Designing a minibinder against a fungal thioesterase domain

A binder at this site has to cover greasy side chains while satisfying the polar and charged groups that lie among them, since burying such a group without a partner costs energy. The target is a thioesterase domain-containing protein from leotiomyceta, and the binder is an 88-residue minibinder that meets it mainly through its second helix. All structures and binding outcomes here are model outputs, not measurements.

Target sequence: MSTSVIANDHGNSPIGEDTDPAQRLHTIVAVHDAALNFQQRNSSIKTSRSPLVIKPDDLPFNLVHGTLAGDETIVDPYVFTDDDAGSLLAFYHLGRRLAGHAEIVHGGIAAVLLDECMGRACFPRLPGKIGVTARLELDYKNPIPVNSVILIQADTKEVQGRKAWVEATMSSADNGQDLVKAKALFIQPKWAADMTEVL

Starting binder: SKFPVEDYTPREALELMADELERFLRSADDSQESKRELVRIRLDIMYDVEKLAKREGVDEKLRRELEEIAEIQNPDELVARLYRVARQ

The predicted pose of the binder on its target:
Amino acid sequence: MSTSVIANDHGNSPIGEDTDPAQRLHTIVAVHDAALNFQQRNSSIKTSRSPLVIKPDDLPFNLVHGTLAGDETIVDPYVFTDDDAGSLLAFYHLGRRLAGHAEIVHGGIAAVLLDECMGRACFPRLPGKIGVTARLELDYKNPIPVNSVILIQADTKEVQGRKAWVEATMSSADNGQDLVKAKALFIQPKWAADMTEVL
Amino acid sequence: SKFPVEDYTPREALELMADELERFLRSADDSQESKRELVRIRLDIMYDVEKLAKREGVDEKLRRELEEIAEIQNPDELVARLYRVARQ
Repeated sequence: MSTSVIANDHGNSPIGEDTDPAQRLHTIVAVHDAALNFQQRNSSIKTSRSPLVIKPDDLPFNLVHGTLAGDETIVDPYVFTDDDAGSLLAFYHLGRRLAGHAEIVHGGIAAVLLDECMGRACFPRLPGKIGVTARLELDYKNPIPVNSVILIQADTKEVQGRKAWVEATMSSADNGQDLVKAKALFIQPKWAADMTEVL
Repeated sequence: SKFPVEDYTPREALELMADELERFLRSADDSQESKRELVRIRLDIMYDVEKLAKREGVDEKLRRELEEIAEIQNPDELVARLYRVARQ
């Protein structure tokens, strides 16, 4: 029995049916202790609806926020960033069309979301404000049910020159169950001075 | 949100949001409870203005203004912008 459907329940919702994912996501985030506590860390916390800035012309060609945008895939997330610390907290609703096996979100979805969030966390700490993934390691702890709300917490652990090491967790927003743990290395390439701004 | 935005015109909803946030800011203190409540109010406003922006019949100018409101991080700037758009 998943408690993710009823974390802030204004009435009974059937398990496995999700008629308004955006409303459910908002309802959960607006009262979630992690979101409220993250906002109190300092005065510079930014709230946004995507980890990275995406130009309008690029949006249809963005994997997460274009190709996978939708009520049965991924509605716009809530993203909180602490650029001074190189930390991020993000909440996602993961829809039924993300299934890899019956009613379980494809493990590759977790990889895509963790990669994007961990990069966004550390890019402000890099000299050129951007990097590319050199290594992404994932430990899958528990299956991720479709139609669930999850949260990603990412923290930059070390920066040396053009390199940043990041650790993250993905967990259930309803009960805190560990779903995936991640470690990553991002490297700012030498050509970063010519890249489009993404922050 | 304390009120269903669907029951109000966009201008009425924006003024109610501004009134709520302004009233809160006037009385708020440094407590953890006040800081948490501010976060809740800001998230509710962000969600509600995005719903308003998608409402049928909202013209393109108003839609763009609503989208700009959703990006405002500073609470005092947010109150001022909500009132300005509500009263155009």

Each variant is built on, and compared with, the reference: the best design so far, initially the starting binder.

1. Does L43Y weaken the interaction with the target? Yes, the predicted interaction is far weaker. The binder's Leu43, on helix 2, rests against the target's Val29, Tyr78 and Phe80. With tyrosine there, the model cannot place the binder reliably. A rigid ring tipped with a hydroxyl may fit this greasy patch poorly.

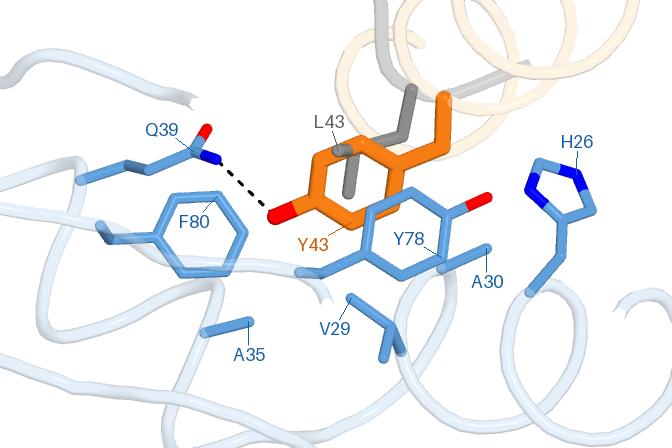
L43Y among target residues including Val29, Tyr78 and Phe80, with the old side chain gray, the new one orange and the target's residues blue. Dashes in these pictures mark polar contacts in a single prediction; some don't hold up in repeat predictions, and the text doesn't count them.

2. Can I order L43H without worrying about losing binding? No, binding is predicted to drop. Histidine touches the target's Val29, Ala30 and Tyr78 and hydrogen bonds to its His26, but leaves Phe80. The binder's Gln73 also loses its hold on the target's Lys46 and Thr47. The new hydrogen bonds apparently do not pay for replacing leucine with a polar ring.

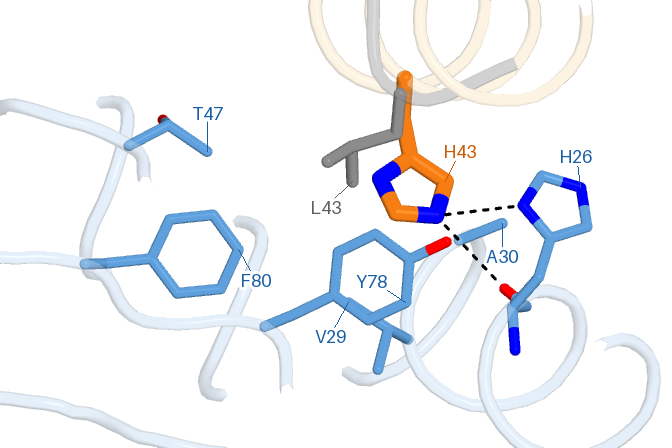
L43H with the target's His26, Val29, Ala30, Tyr78 and Phe80.

3. Does Y47K improve complementarity at the interface? No, modelled binding is much worse. The binder's Tyr47, a turn further along helix 2, lies against the target's Gln23 and His26. Lysine still touches His26 and hydrogen bonds to Gln23, but a thin, flexible chain is probably a poor substitute for a broad aromatic face.

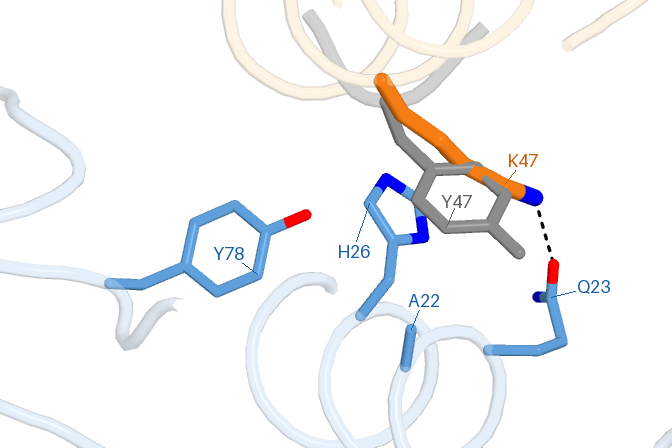
Y47K beside the target's Ala22, Gln23 and His26.

4. Does the R42L variant bind less well than the reference? No, it is predicted to bind better, and it becomes the reference. The binder's Arg42, on helix 2, only grazes the target's Gln39 and Thr47, and leucine makes no lasting contact, so the contacts do not explain the gain. Shedding a charge with no target partner may help.

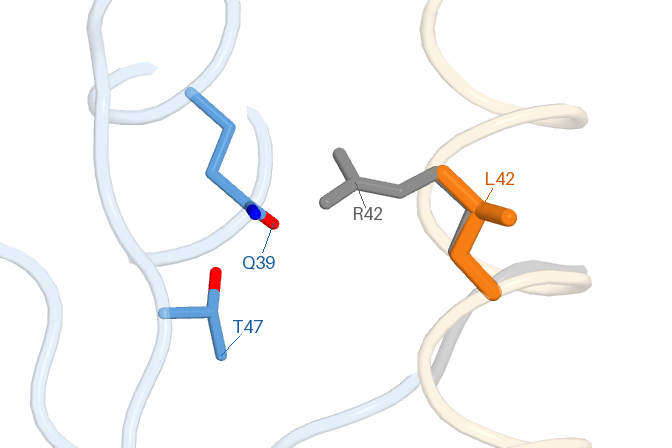
R42L near the target's Gln39 and Thr47.

5. Does Q32L/K35R/Q73H hurt binding? Yes, the model expects it to. On helix 2, the binder's position 32 still brushes the target's Gln40, and position 35 still leans on it. In a binder loop, His73 touches the target's Lys46 and Thr47 but lacks glutamine's hydrogen bond to the Thr47 backbone. The binder's Tyr47 gains a bond to Gln23. The lost backbone bond is a plausible cause, though the edits cannot be separated.

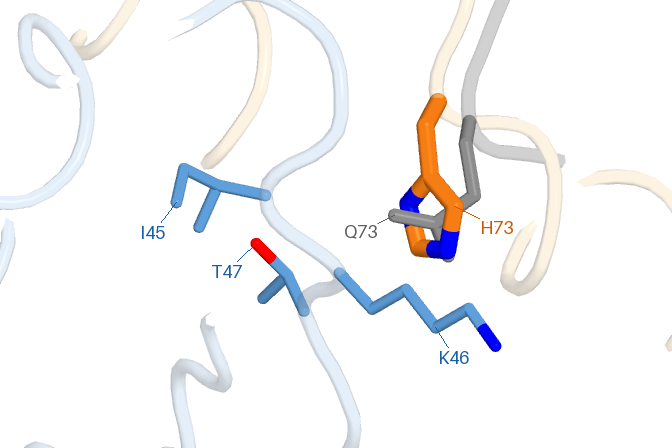
Q73H beside the target's Ile45, Lys46 and Thr47.

6. What is the predicted binding consequence of Q73D? Decline. Aspartate only skims the target's Ile45, Lys46 and Thr47, giving up glutamine's contact with Lys46 and its bond to the Thr47 backbone. The binder's Tyr47 again gains a bond to Gln23, without making up the loss. Glutamine's reach and its amide, which both donates and accepts hydrogen bonds, seem suited to this exposed backbone.

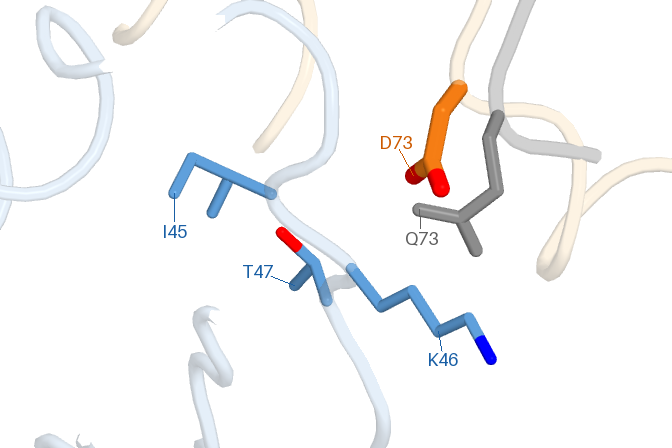
Q73D with the target's Ile45, Lys46 and Thr47.

7. Does Q32H/K35M/E50Q weaken the interaction? Yes, it weakens the computed interaction. The binder's His32 hydrogen bonds to the target's Gln40, and Met35 keeps lysine's contact there. Further along helix 2, Gln50 reduces a salt bridge with the target's Arg49 to a hydrogen bond. Elsewhere, the binder's Tyr47 reaches Ala22, while its Arg36 loses a bond to Asn37. Breaking the charge pair may be responsible, but no variant isolates it.

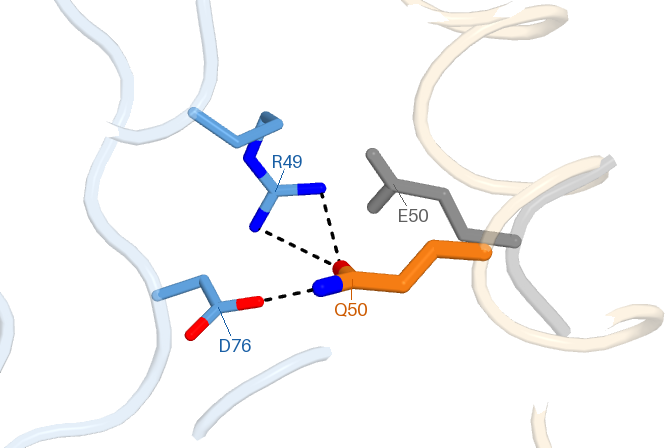
E50Q near the target's Arg49 and Asp76.

8. Can I order L43Y on the reference carrying R42L without risking binding? No, predicted binding falls sharply. The binder's Leu43 here sits against the target's Tyr78 and Phe80, and tyrosine leaves the model without a dependable complex. Changing the neighboring residue has apparently not made this ring any easier to accommodate.

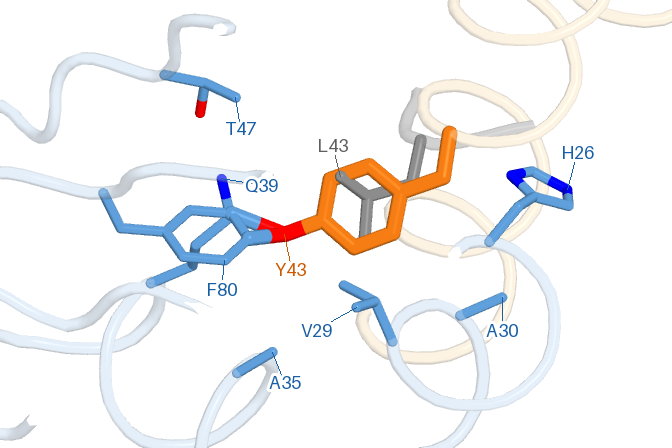
L43Y surrounded by target residues including His26, Val29 and Phe80.

9. Does V39F improve complementarity? Yes, predicted binding improves, and this variant becomes the reference. The binder's Val39, on helix 2, touches the target's Leu36 and Gln39. Phenylalanine keeps both and extends to Ala30, Ala35 and Phe80, probably filling hydrophobic space that valine leaves empty. The binder's Leu43 exchanges Phe80 for His26, Val29 and Ala30, and its Arg36 gives up the bond to Asn37.

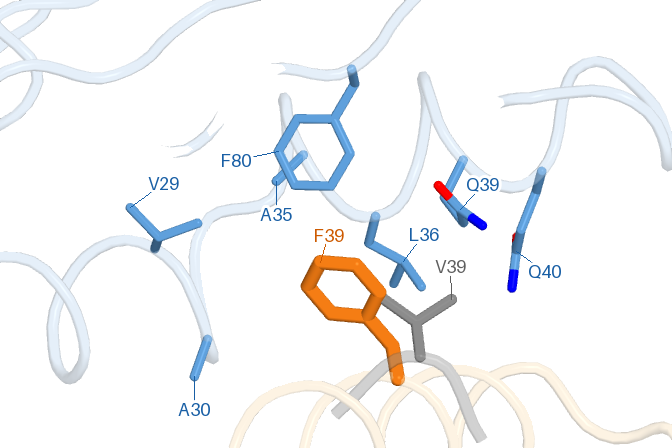
V39F among the target's Ala30, Ala35, Leu36, Gln39 and Phe80.

10. Does the R26A variant bind less well than the reference? No, about as well in the model, and the reference stands. The binder's position 26 is on helix 1, where neither arginine nor alanine stays in touch with the target, so there is probably little to gain or lose.

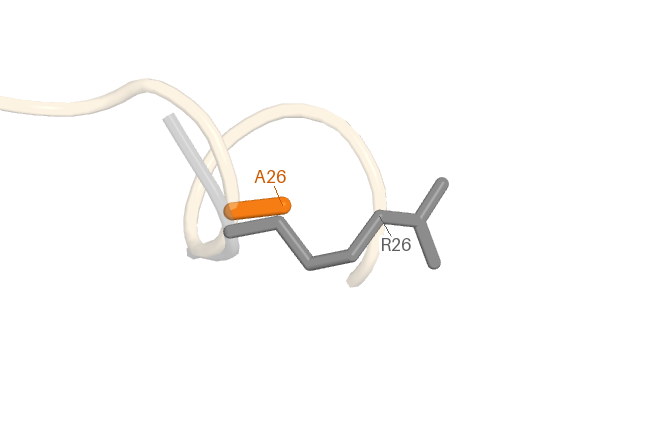
R26A, with no target residue close enough to be drawn.

11. Does K54R hurt binding? No, predicted binding is essentially unchanged, and the edit is not kept. The binder's Lys54, on helix 2, has only a glancing contact with the target's Asp76, and arginine has no persistent one. Exchanging positive side chains at this edge seems to matter little.

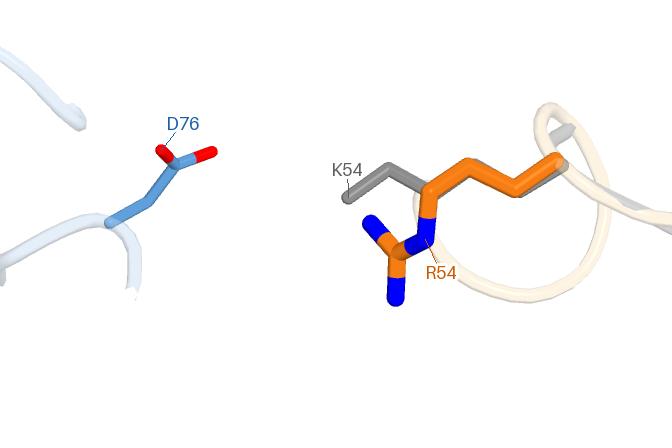
K54R near the target's Asp76.

12. What is the predicted consequence of L43Y with Phe39 in place? Decline, and a large one. The binder's Leu43 now nestles against the target's His26, Val29, Ala30 and Tyr78. With tyrosine, the model again finds no convincing arrangement, which suggests that the mismatch is local to this spot.

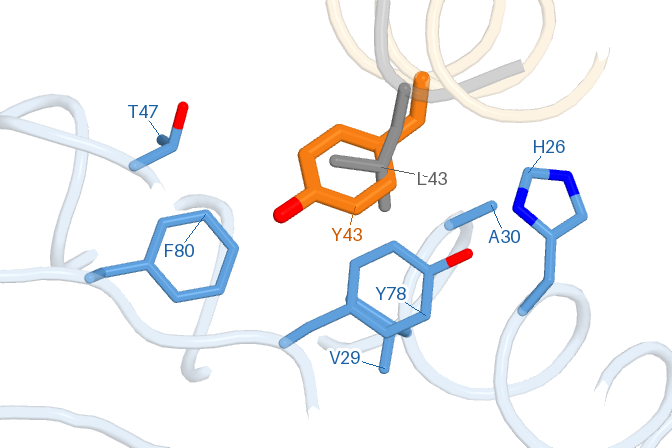
L43Y with the target's His26, Val29, Ala30 and Tyr78.

13. Does L43F weaken the interaction? Yes, the modelled interaction weakens greatly. Phenylalanine keeps all of leucine's partners and adds the target's Phe80, and the binder's Gln73 gains a bond to the Ile45 backbone. However, the binder's Lys35 leaves Gln40, and its Tyr47 loses Ala22 and a bond to the Gln23 backbone. The ring may nudge the helix out of position, so tyrosine's hydroxyl is unlikely to be the only difficulty at this spot.

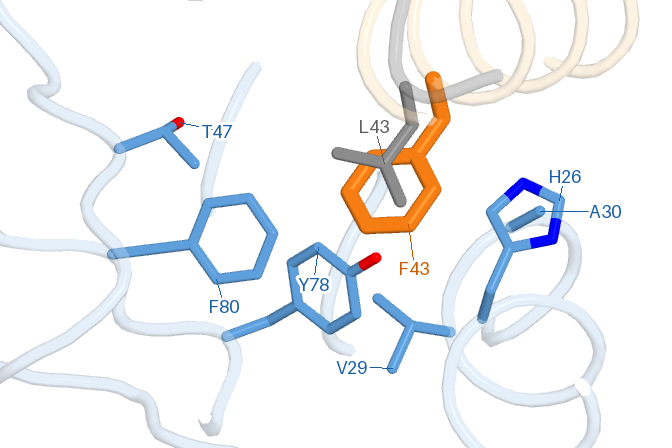
L43F against the target's His26, Val29, Ala30, Tyr78 and Phe80.

14. Can I order R36M/L43V/K54R without worrying about losing binding? No, predicted binding drops steeply, and no trustworthy complex emerges. Methionine cannot form the salt bridge that the binder's Arg36, on helix 2, makes with the target's Asp33, and valine may be too short to fill leucine's place. K54R alone makes little difference, so suspicion falls on the other two edits, singly or together.

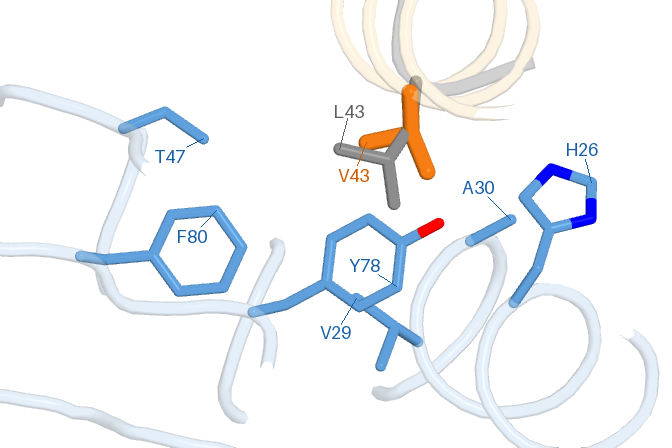
L43V with the target's His26, Val29, Ala30 and Tyr78.

15. Does Q32E improve complementarity? No, computed binding is about the same, so glutamine stays. The binder's Gln32 lightly brushes the target's Leu36, Asn37 and Gln40, and glutamate brushes only Gln40. Such a peripheral position can probably keep a new charge in water.

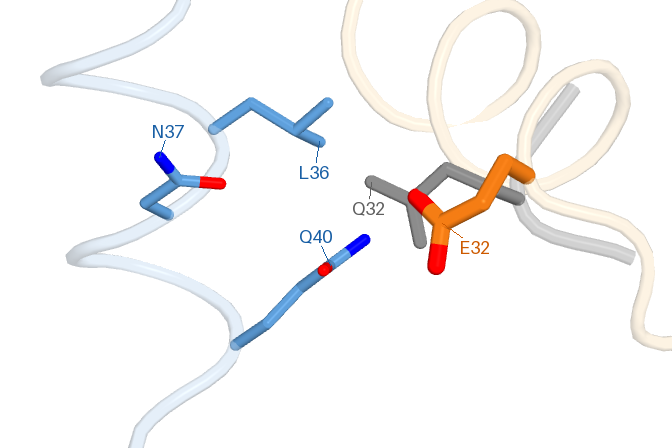
Q32E near the target's Leu36, Asn37 and Gln40.

16. Does the M17L/R40K/M46K variant bind less well than the reference? No, it is predicted to bind better, and all three edits are kept. The binder's position 17, on helix 1, stays clear of the target. On helix 2, Lys40 settles against the target's Val31, whereas arginine only grazes Ala30. The binder's Lys46 keeps methionine's contact with Thr47 and adds Arg49, presumably through its hydrocarbon stem, as both are positive. The binder's Lys54 also gains a salt bridge with Asp76, and its Gln73 a bond to the Ile45 backbone. No single edit can be credited.

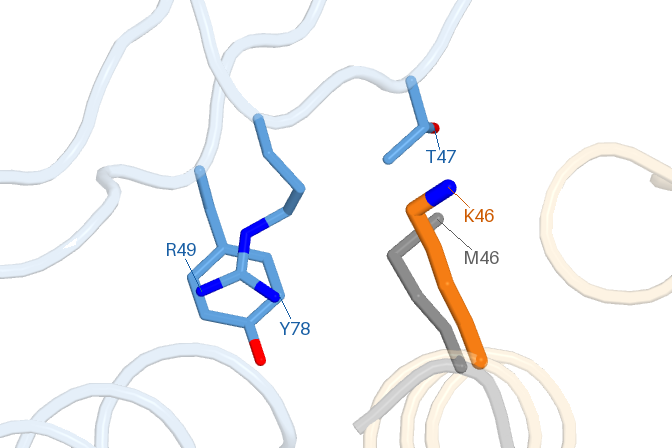
M46K beside the target's Thr47, Arg49 and Tyr78.

This last variant is the best overall. It carries M17L/V39F/R40K/R42L/M46K, has a confidently modelled interface, and is predicted to bind far better than the starting design.

Final binder: SKFPVEDYTPREALELLADELERFLRSADDSQESKRELFKILLDIKYDVEKLAKREGVDEKLRRELEEIAEIQNPDELVARLYRVARQ

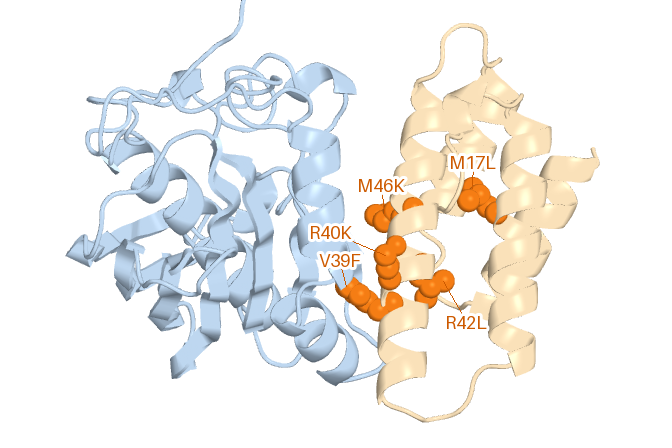
The final complex, with the target pale blue, the binder pale orange and the side chains that differ from the start as orange spheres.

What does this target want from a binder? The predictions favor a helix with three distinct anchors: a large hydrophobic ring at position 39, reaching the target's Ala35, Leu36 and Phe80; leucine at 43, against Val29, Ala30 and Tyr78; and tyrosine at 47, across Ala22, Gln23 and His26. They also favor leucine over arginine at 42, and glutamine at 73 to bond with the target's backbone.

Around these, the best model pairs the binder's Arg36, Glu50 and Lys54 with the target's Asp33, Arg49 and Asp76, bonds its Asp44 to His26, and lays lysines at 40 and 46 against the surface, though these contacts are not individually shown to be necessary. The predictions argue against rings at 43, lysine at 47 and aspartate at 73 and, less certainly, against removing the charges at 36 and 50.